Substitutions in an antibody Fv modelled against a BrnT family toxin

The target is a BrnT family toxin from Alphaproteobacteria, possibly a single domain of it: MGETDDFEWDDDKDAANRAKHGLPLRLGEFIFDGRLRLEPSFPRMVSGEPRYVAMADLAGRVILCVYVWRGRRGRLISVRRAHRSERRVFAQAIEGS

The starting Fv, with its heavy and light chains each numbered sequentially, is: VH: QVQLKESGPGLVAPSQSLSITCTVSGFSLTYRNVHWVRQPPGKGLEWLGIIDYGGYKNYDSALMSRLSISKDNSKSQVFLKMNSLQSTDTAMYYCASSDLALGVGMAYWGQGTLVTVSA VL: DVLMTQTPLSLPVSLGDQASISCRSSQILPQGFGNTRLEWYLQKPGQSPKLLIYKASNRYSGVPDRFSGSGSGTDFTLKISGVEAEDLGVYYCFQSMFPPLTFGGGTQLEIK

All structures and binding outcomes here are computational estimates, and none has been measured.

The first mutant, heavy G55D with heavy N58Q, leaves predicted binding about where it started. Both sites are in CDR-H2. Position 55 makes no lasting contact as glycine or aspartate, and Gln58 lies against target Phe42 as the asparagine does, so the longer amide seems to add little. The starting design remains the parent.

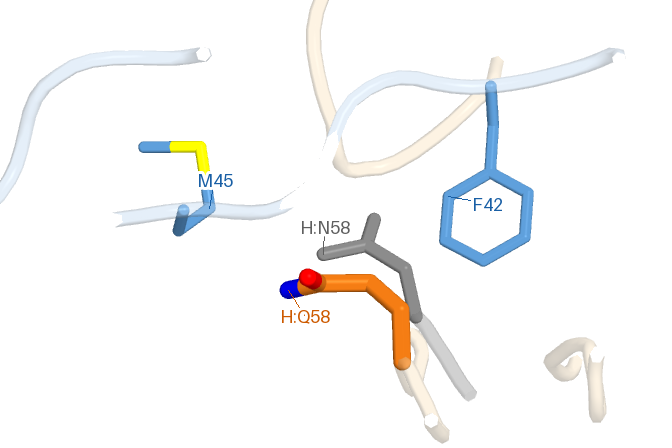
Heavy N58Q near target Phe42 and Met45, with the old side chain gray, the new one orange and target residues blue. Each close-up shows one of several predicted models, with close polar atoms joined by dashes; the text follows the consensus of the predictions, so the two can differ.

With heavy Y31E and light N35S, computed binding holds steady. In CDR-H1, Glu31 takes over the tyrosine's contact with target Gln92, and in CDR-L1, Ser35 keeps the hydrogen bond to target Arg37. Each new side chain appears able to do the old one's job. Neither is kept.

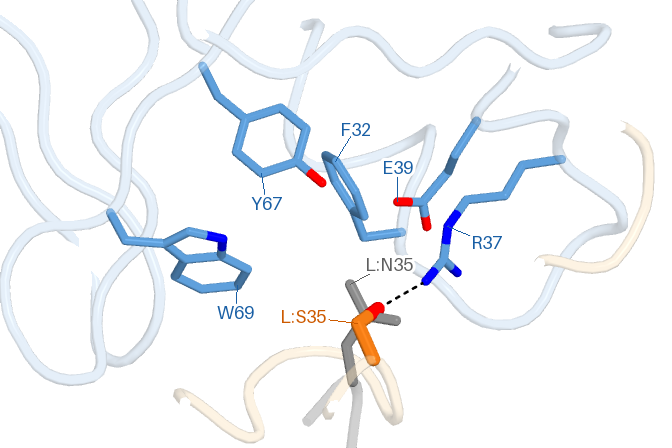
Light N35S with target Arg37, Glu39 and their neighbors.

Heavy L102I with light R37S comes out level in the prediction. The backbone hydrogen bond from CDR-H3 position 102 to target Arg37 disappears, as does the salt bridge from light Arg37 to target Glu39. Meanwhile heavy Tyr31 reaches target Val89 and heavy Asn33 bonds to the backbone of target Pro40, which may offset the losses. The parent stays.

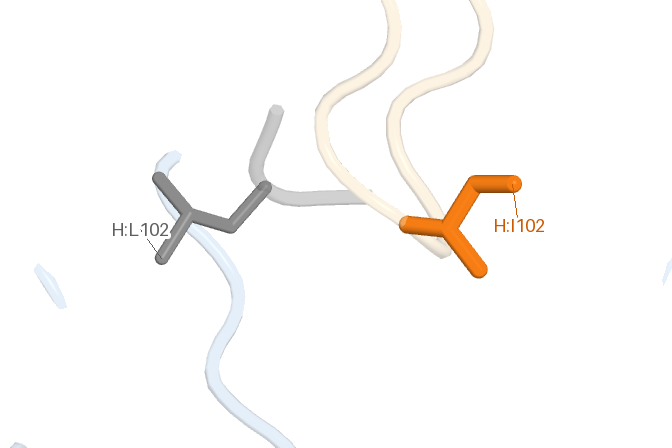
Heavy L102I, with the old binder overlaid on the new pose and no target residue near enough to draw.

Pairing heavy Y31D with light R37K makes no real difference to predicted binding. Lysine preserves the positive charge and the salt bridge to target Glu39. The short Asp31 only grazes target Gln92, so the tyrosine's contact there looks dispensable. The pair is set aside.

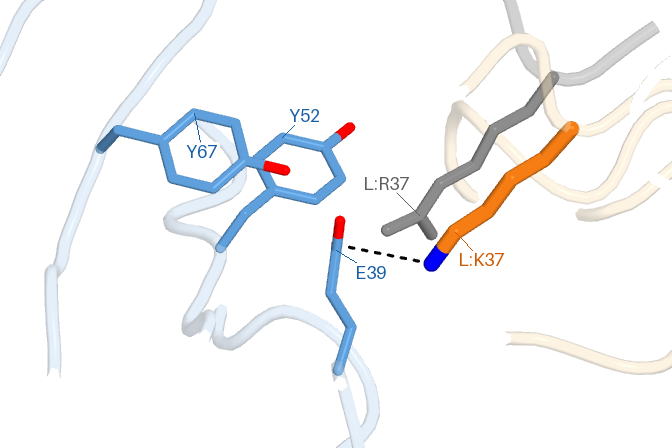
Light R37K beside target Glu39, Tyr52 and Tyr67.

Heavy L102S with light F33Q leaves computed binding essentially unchanged. Ser102 retains the backbone hydrogen bond to target Arg37, a bond that does not involve the side chain. In CDR-L1, Phe33 rests against target Asp6, Phe7 and Phe32, and glutamine still reaches the phenylalanines. An aromatic ring seems optional here, and the parent is retained.

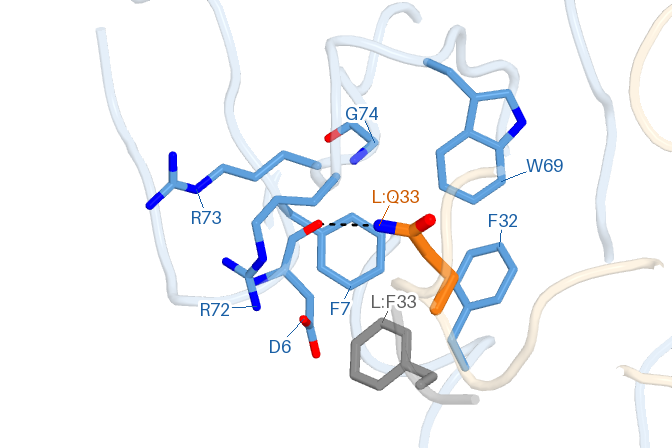
Light F33Q among target Asp6, Phe7, Phe32 and Trp69.

The mutant carrying heavy I50Y and light G32K ties with the parent in the prediction. Tyr50, in CDR-H2, keeps the contact with target Phe42 and adds a hydrogen bond to the backbone of Pro43. Where light Gly32 hardly meets the target, lysine lies along Trp69 and forms a salt bridge with Asp6. The pose shifts, however, and heavy Trp47 and Asp52 lose hold of target Phe42, perhaps cancelling the gains. Neither substitution carries forward.

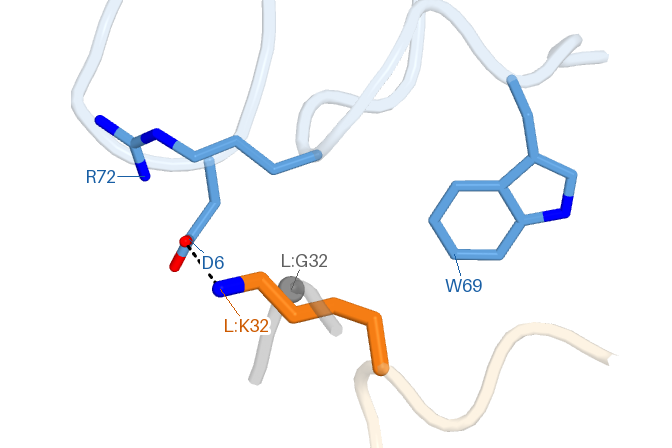
Light G32K with target Asp6, Trp69 and Arg72.

Heavy L100M with light F33L has little effect on predicted binding. In CDR-H3, Leu100 touches target Leu38, Pro40 and Ala93 and makes a backbone hydrogen bond with Glu39, whereas methionine keeps only Pro40. Light Leu33 trades target Asp6 for Tyr67 and Trp69 while holding Phe7 and Phe32. Both sites stay hydrophobic, which may be why the changes are tolerated. The parent stands.

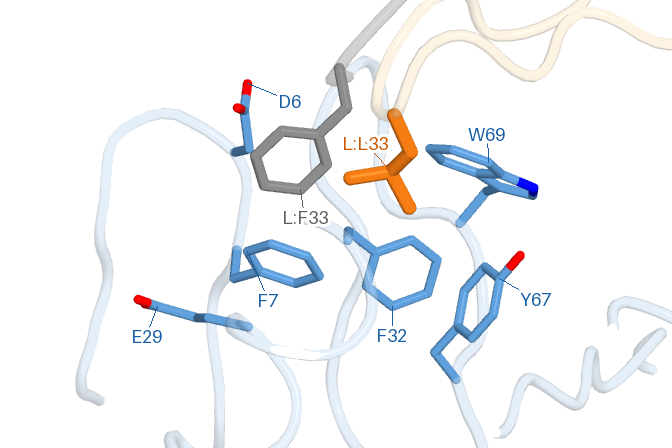
Light F33L near target Phe7, Phe32, Tyr67 and Trp69.

Heavy I50A with light R37Q is predicted to stabilize the complex. Alanine still touches target Phe42 despite its small size. Gln37 gives up the salt bridge and only brushes target Glu39, while light Lys55 no longer sits close to the like-charged target Arg37. Heavy Tyr31 gains target Arg88 and Val89, and heavy Asn33 bonds to the Pro40 backbone. Less bulk and less positive charge may let the Fv settle more comfortably, although similar heavy-chain contacts appear with I50Y and G32K without benefit, and neither substitution is tested alone. This mutant becomes the parent.

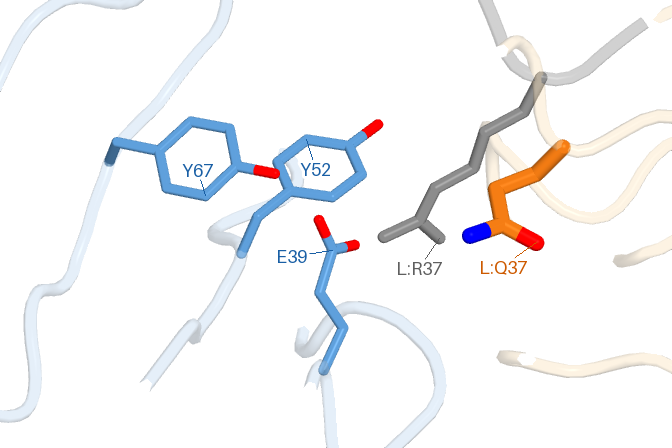
Light R37Q beside target Glu39, Tyr52 and Tyr67.

With heavy Y31Q and heavy Y53P, computed binding goes down sharply. Tyr31 spans target Arg88, Val89 and Gln92 on a helix, but glutamine only skims Gln92. In CDR-H2, Tyr53 covers target Pro40, Ser41 and Val89, while proline scarcely reaches Pro40. Hydrogen bonds from heavy Asn33 and Asp52 to this target loop also vanish. Since position 31 tolerates other replacements in the starting design, proline is the likelier cause, removing the ring and constraining the backbone. Both are discarded.

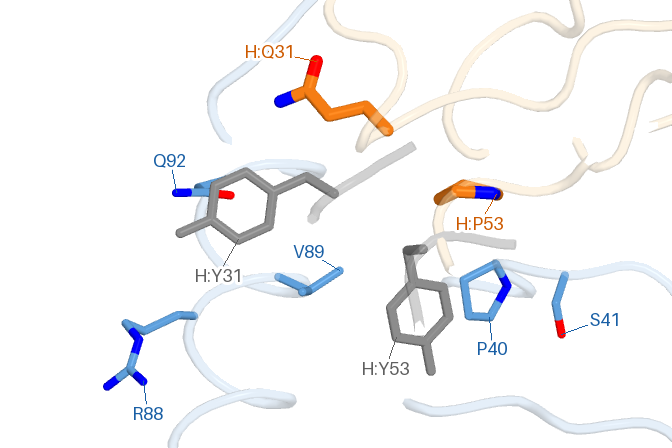
Heavy Y31Q and Y53P facing target Pro40, Ser41, Arg88, Val89 and Gln92.

Heavy Y53W with light P30V comes out behind in the prediction. Tryptophan keeps target Val89 but loses Pro40 and Ser41, suggesting that a larger ring cannot simply stand in for tyrosine. In CDR-L1, valine loses the contact that proline makes with target Trp69. Either loss could account for the drop, and the parent is kept.

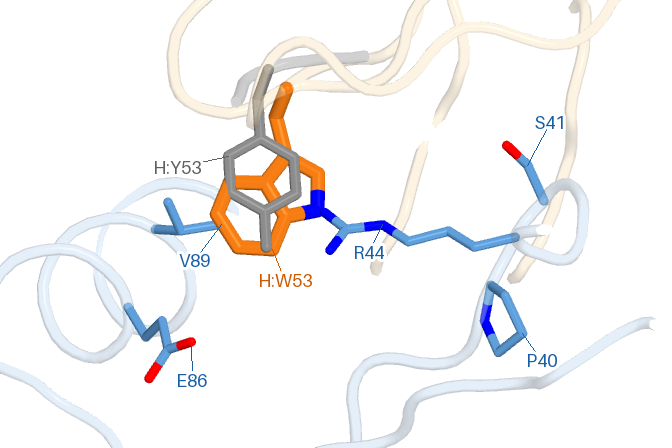
Heavy Y53W with target Pro40, Ser41, Glu86 and Val89.

Heavy D52Y with heavy L100D is predicted to diminish binding greatly. Asp52, in CDR-H2, hydrogen-bonds to target Ser41 and forms a salt bridge with Arg44. Tyrosine lies against Pro40 and Phe42 but supplies neither polar link. Asp100 leaves target Pro40 for Leu38 and Glu39, putting a carboxylate beside a hydrophobic residue and another acid. Both changes look chemically costly, and new hydrogen bonds to Ser41 from heavy Asn33 and His35 do not rescue the mutant. It is dropped.

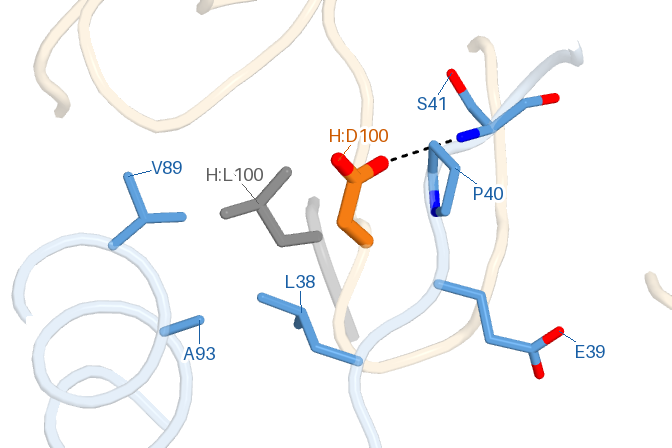
Heavy L100D near target Leu38, Glu39 and Pro40.

For light G32W with light S96T, predicted binding is stronger. Gly32 makes only glancing contact with target Trp69, whereas tryptophan fits against Phe7, Tyr67, Trp69 and Gly74. A broad ring suits this aromatic patch, and may explain why tryptophan accompanies a gain where lysine does not. Position 96, in CDR-L3, remains at the fringe of target Pro43, so the tryptophan is the more plausible contributor, though it is not isolated. Heavy Tyr53 also gains a hydrogen bond to target Glu86 while losing Ser41 and Val89. Both substitutions enter the new parent.

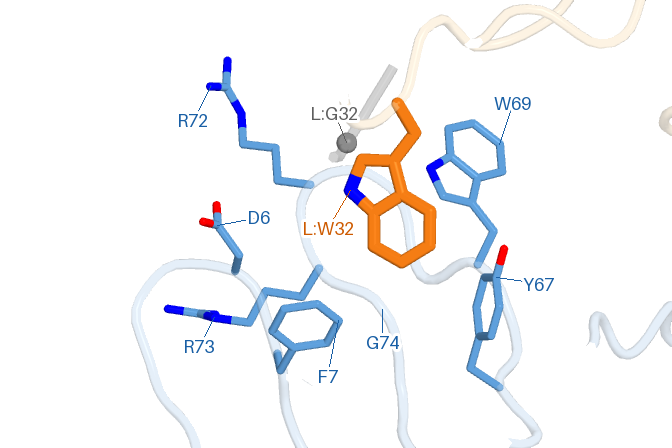
Light G32W among target Phe7, Tyr67, Trp69 and Gly74.

Heavy T30Y with heavy L100I keeps computed binding about the same. CDR-H1 position 30 stays peripheral, just grazing target Ser85 as threonine and Val89 as tyrosine. Leu100, which in this parent touches target Gln92, gives way to an isoleucine against Pro40 and Val89. As with methionine, another hydrophobic side chain seems to serve equally well. The parent is unchanged.

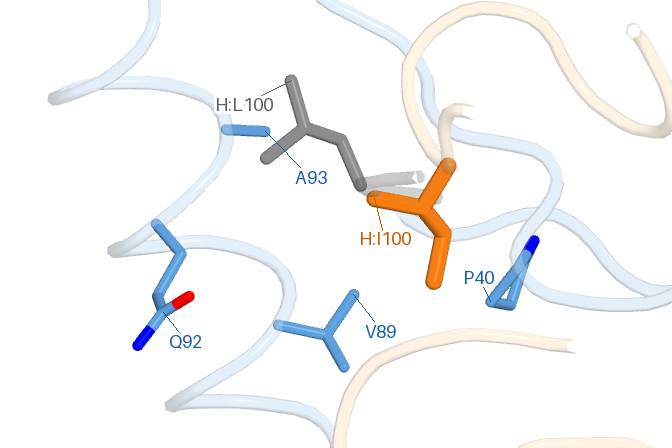
Heavy L100I with target Pro40, Val89, Gln92 and Ala93.

Heavy A101V with light F33I is predicted to destabilize the complex. In CDR-H3, Ala101 only brushes target Leu38, and valine picks up Leu36. Light Ile33 keeps target Asp6 and Phe32 but loses Phe7 and a backbone hydrogen bond to Arg37. Glutamine and leucine both retain Phe7 in the starting design, so isoleucine's branching near the backbone may fit poorly. Valine could also be responsible, and heavy Tyr31 and Tyr53 lose contacts with the target helix. Neither is adopted.

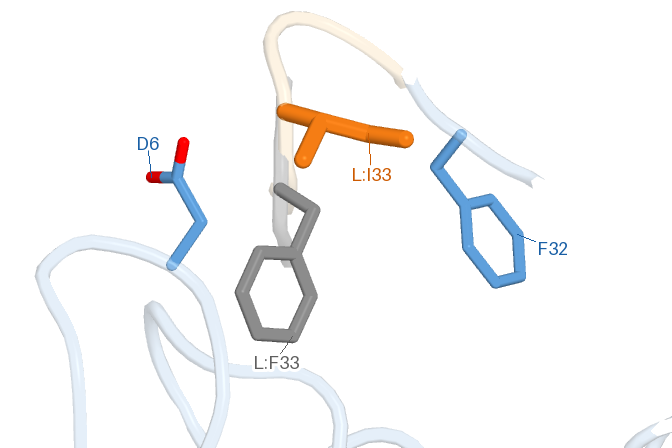
Light F33I near target Asp6 and Phe32, with the old binder overlaid on the new pose.

Heavy A50M with light P99Y falls far behind in the prediction. In the parent, Ala50 meets target Phe42 and CDR-L3 Pro99 nestles against Pro43 and Met45. The mutant cannot be placed reliably on the target, so its contacts offer no explanation. Position 50 accepts isoleucine and tyrosine in earlier designs, which casts more suspicion on losing the compact, rigid proline. The parent is retained.

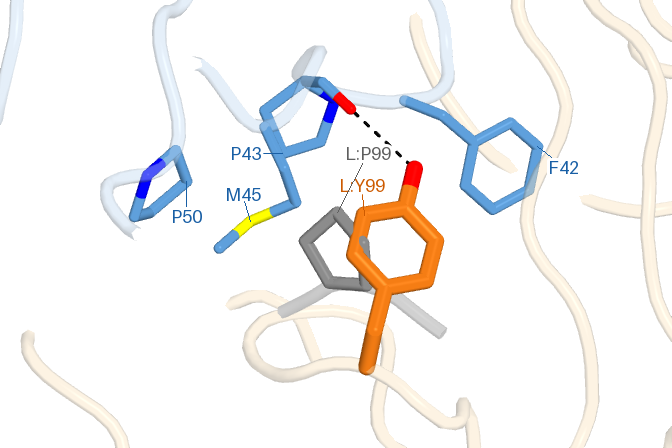
Light P99Y with target Phe42, Pro43, Met45 and Pro50.

With heavy Y31D and light N35E, computed binding goes up. Asp31 gives up the tyrosine's contacts with target Ser85 and Gln92, keeps Val89 and forms a salt bridge with Arg88, to which heavy Thr30 now hydrogen-bonds. Light Asn35 lies just within reach of target Arg37 and Glu39, and glutamate makes a salt bridge with the arginine despite the acid nearby. Matching acids to arginines plausibly drives the gain. Y31D brings neither this bridge nor a benefit when paired with R37K in the starting design, so its value may depend on the surrounding changes, or Glu35 may contribute most. Both are kept.

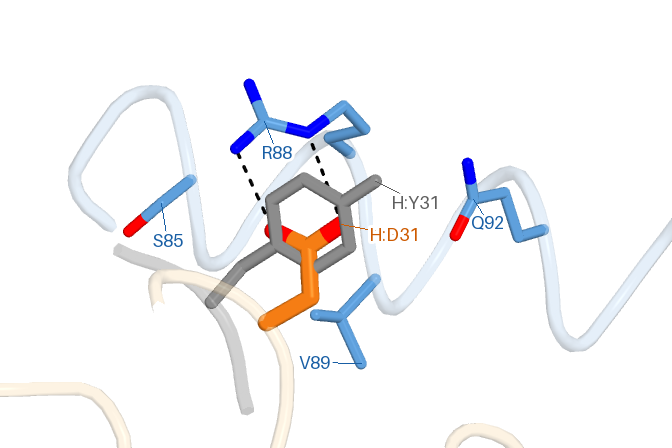
Heavy Y31D facing target Ser85, Arg88, Val89 and Gln92.

The best design overall carries heavy Y31D and I50A with light G32W, N35E, R37Q and S96T. It comes out far ahead of the start in the prediction, with a confidently modelled interface. Its sequence is: VH: QVQLKESGPGLVAPSQSLSITCTVSGFSLTDRNVHWVRQPPGKGLEWLGAIDYGGYKNYDSALMSRLSISKDNSKSQVFLKMNSLQSTDTAMYYCASSDLALGVGMAYWGQGTLVTVSA VL: DVLMTQTPLSLPVSLGDQASISCRSSQILPQWFGETQLEWYLQKPGQSPKLLIYKASNRYSGVPDRFSGSGSGTDFTLKISGVEAEDLGVYYCFQTMFPPLTFGGGTQLEIK

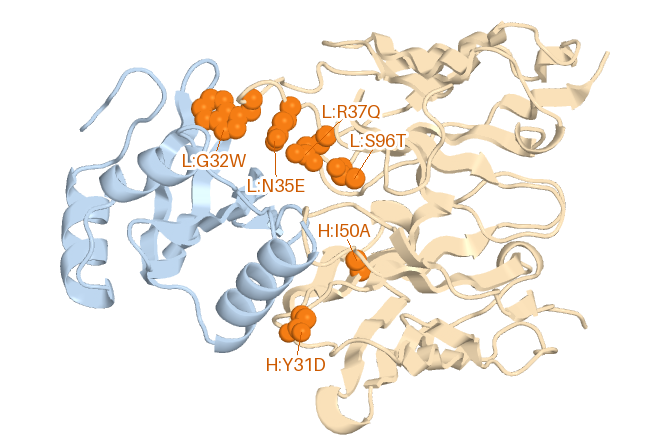
The whole final complex, with the target pale blue, the binder pale orange and side chains that differ from the start as orange spheres.

The predictions favor a binder that encloses the target loop from Pro40 to Pro43 and the adjoining Arg44 and Met45. Heavy Asn33, Ala50, Asp52, Tyr56 and Asn58 surround target Phe42, with a small side chain sufficient at position 50. The favored designs keep an acid at heavy 52 for target Ser41 and Arg44, tyrosine at heavy 53 for Pro40 and Glu86, and proline at light 99 for Pro43 and Met45. On the target's aromatic patch around Phe7, Phe32, Tyr52, Tyr67 and Trp69, they favor a large ring at light 32, supported by light Pro30, Phe33 and Met97. Heavy 100 suits a hydrophobic residue near target Pro40, Val89 and Gln92.

The predictions also favor acids at heavy 31 and light 35, facing target Arg88 and Arg37. Neutral glutamine serves at light 37, hydrogen-bonding to target Glu39 in the final model while light Lys55 provides the salt bridge. Because the substitutions come in pairs, the warnings apply to combinations. The largest predicted losses accompany proline at heavy 53, replacement of heavy Asp52 together with an acid at heavy 100, and replacement of light Pro99 together with methionine at heavy 50. Tryptophan at heavy 53 with valine at light 30, and valine at heavy 101 with isoleucine at light 33, are also disfavored.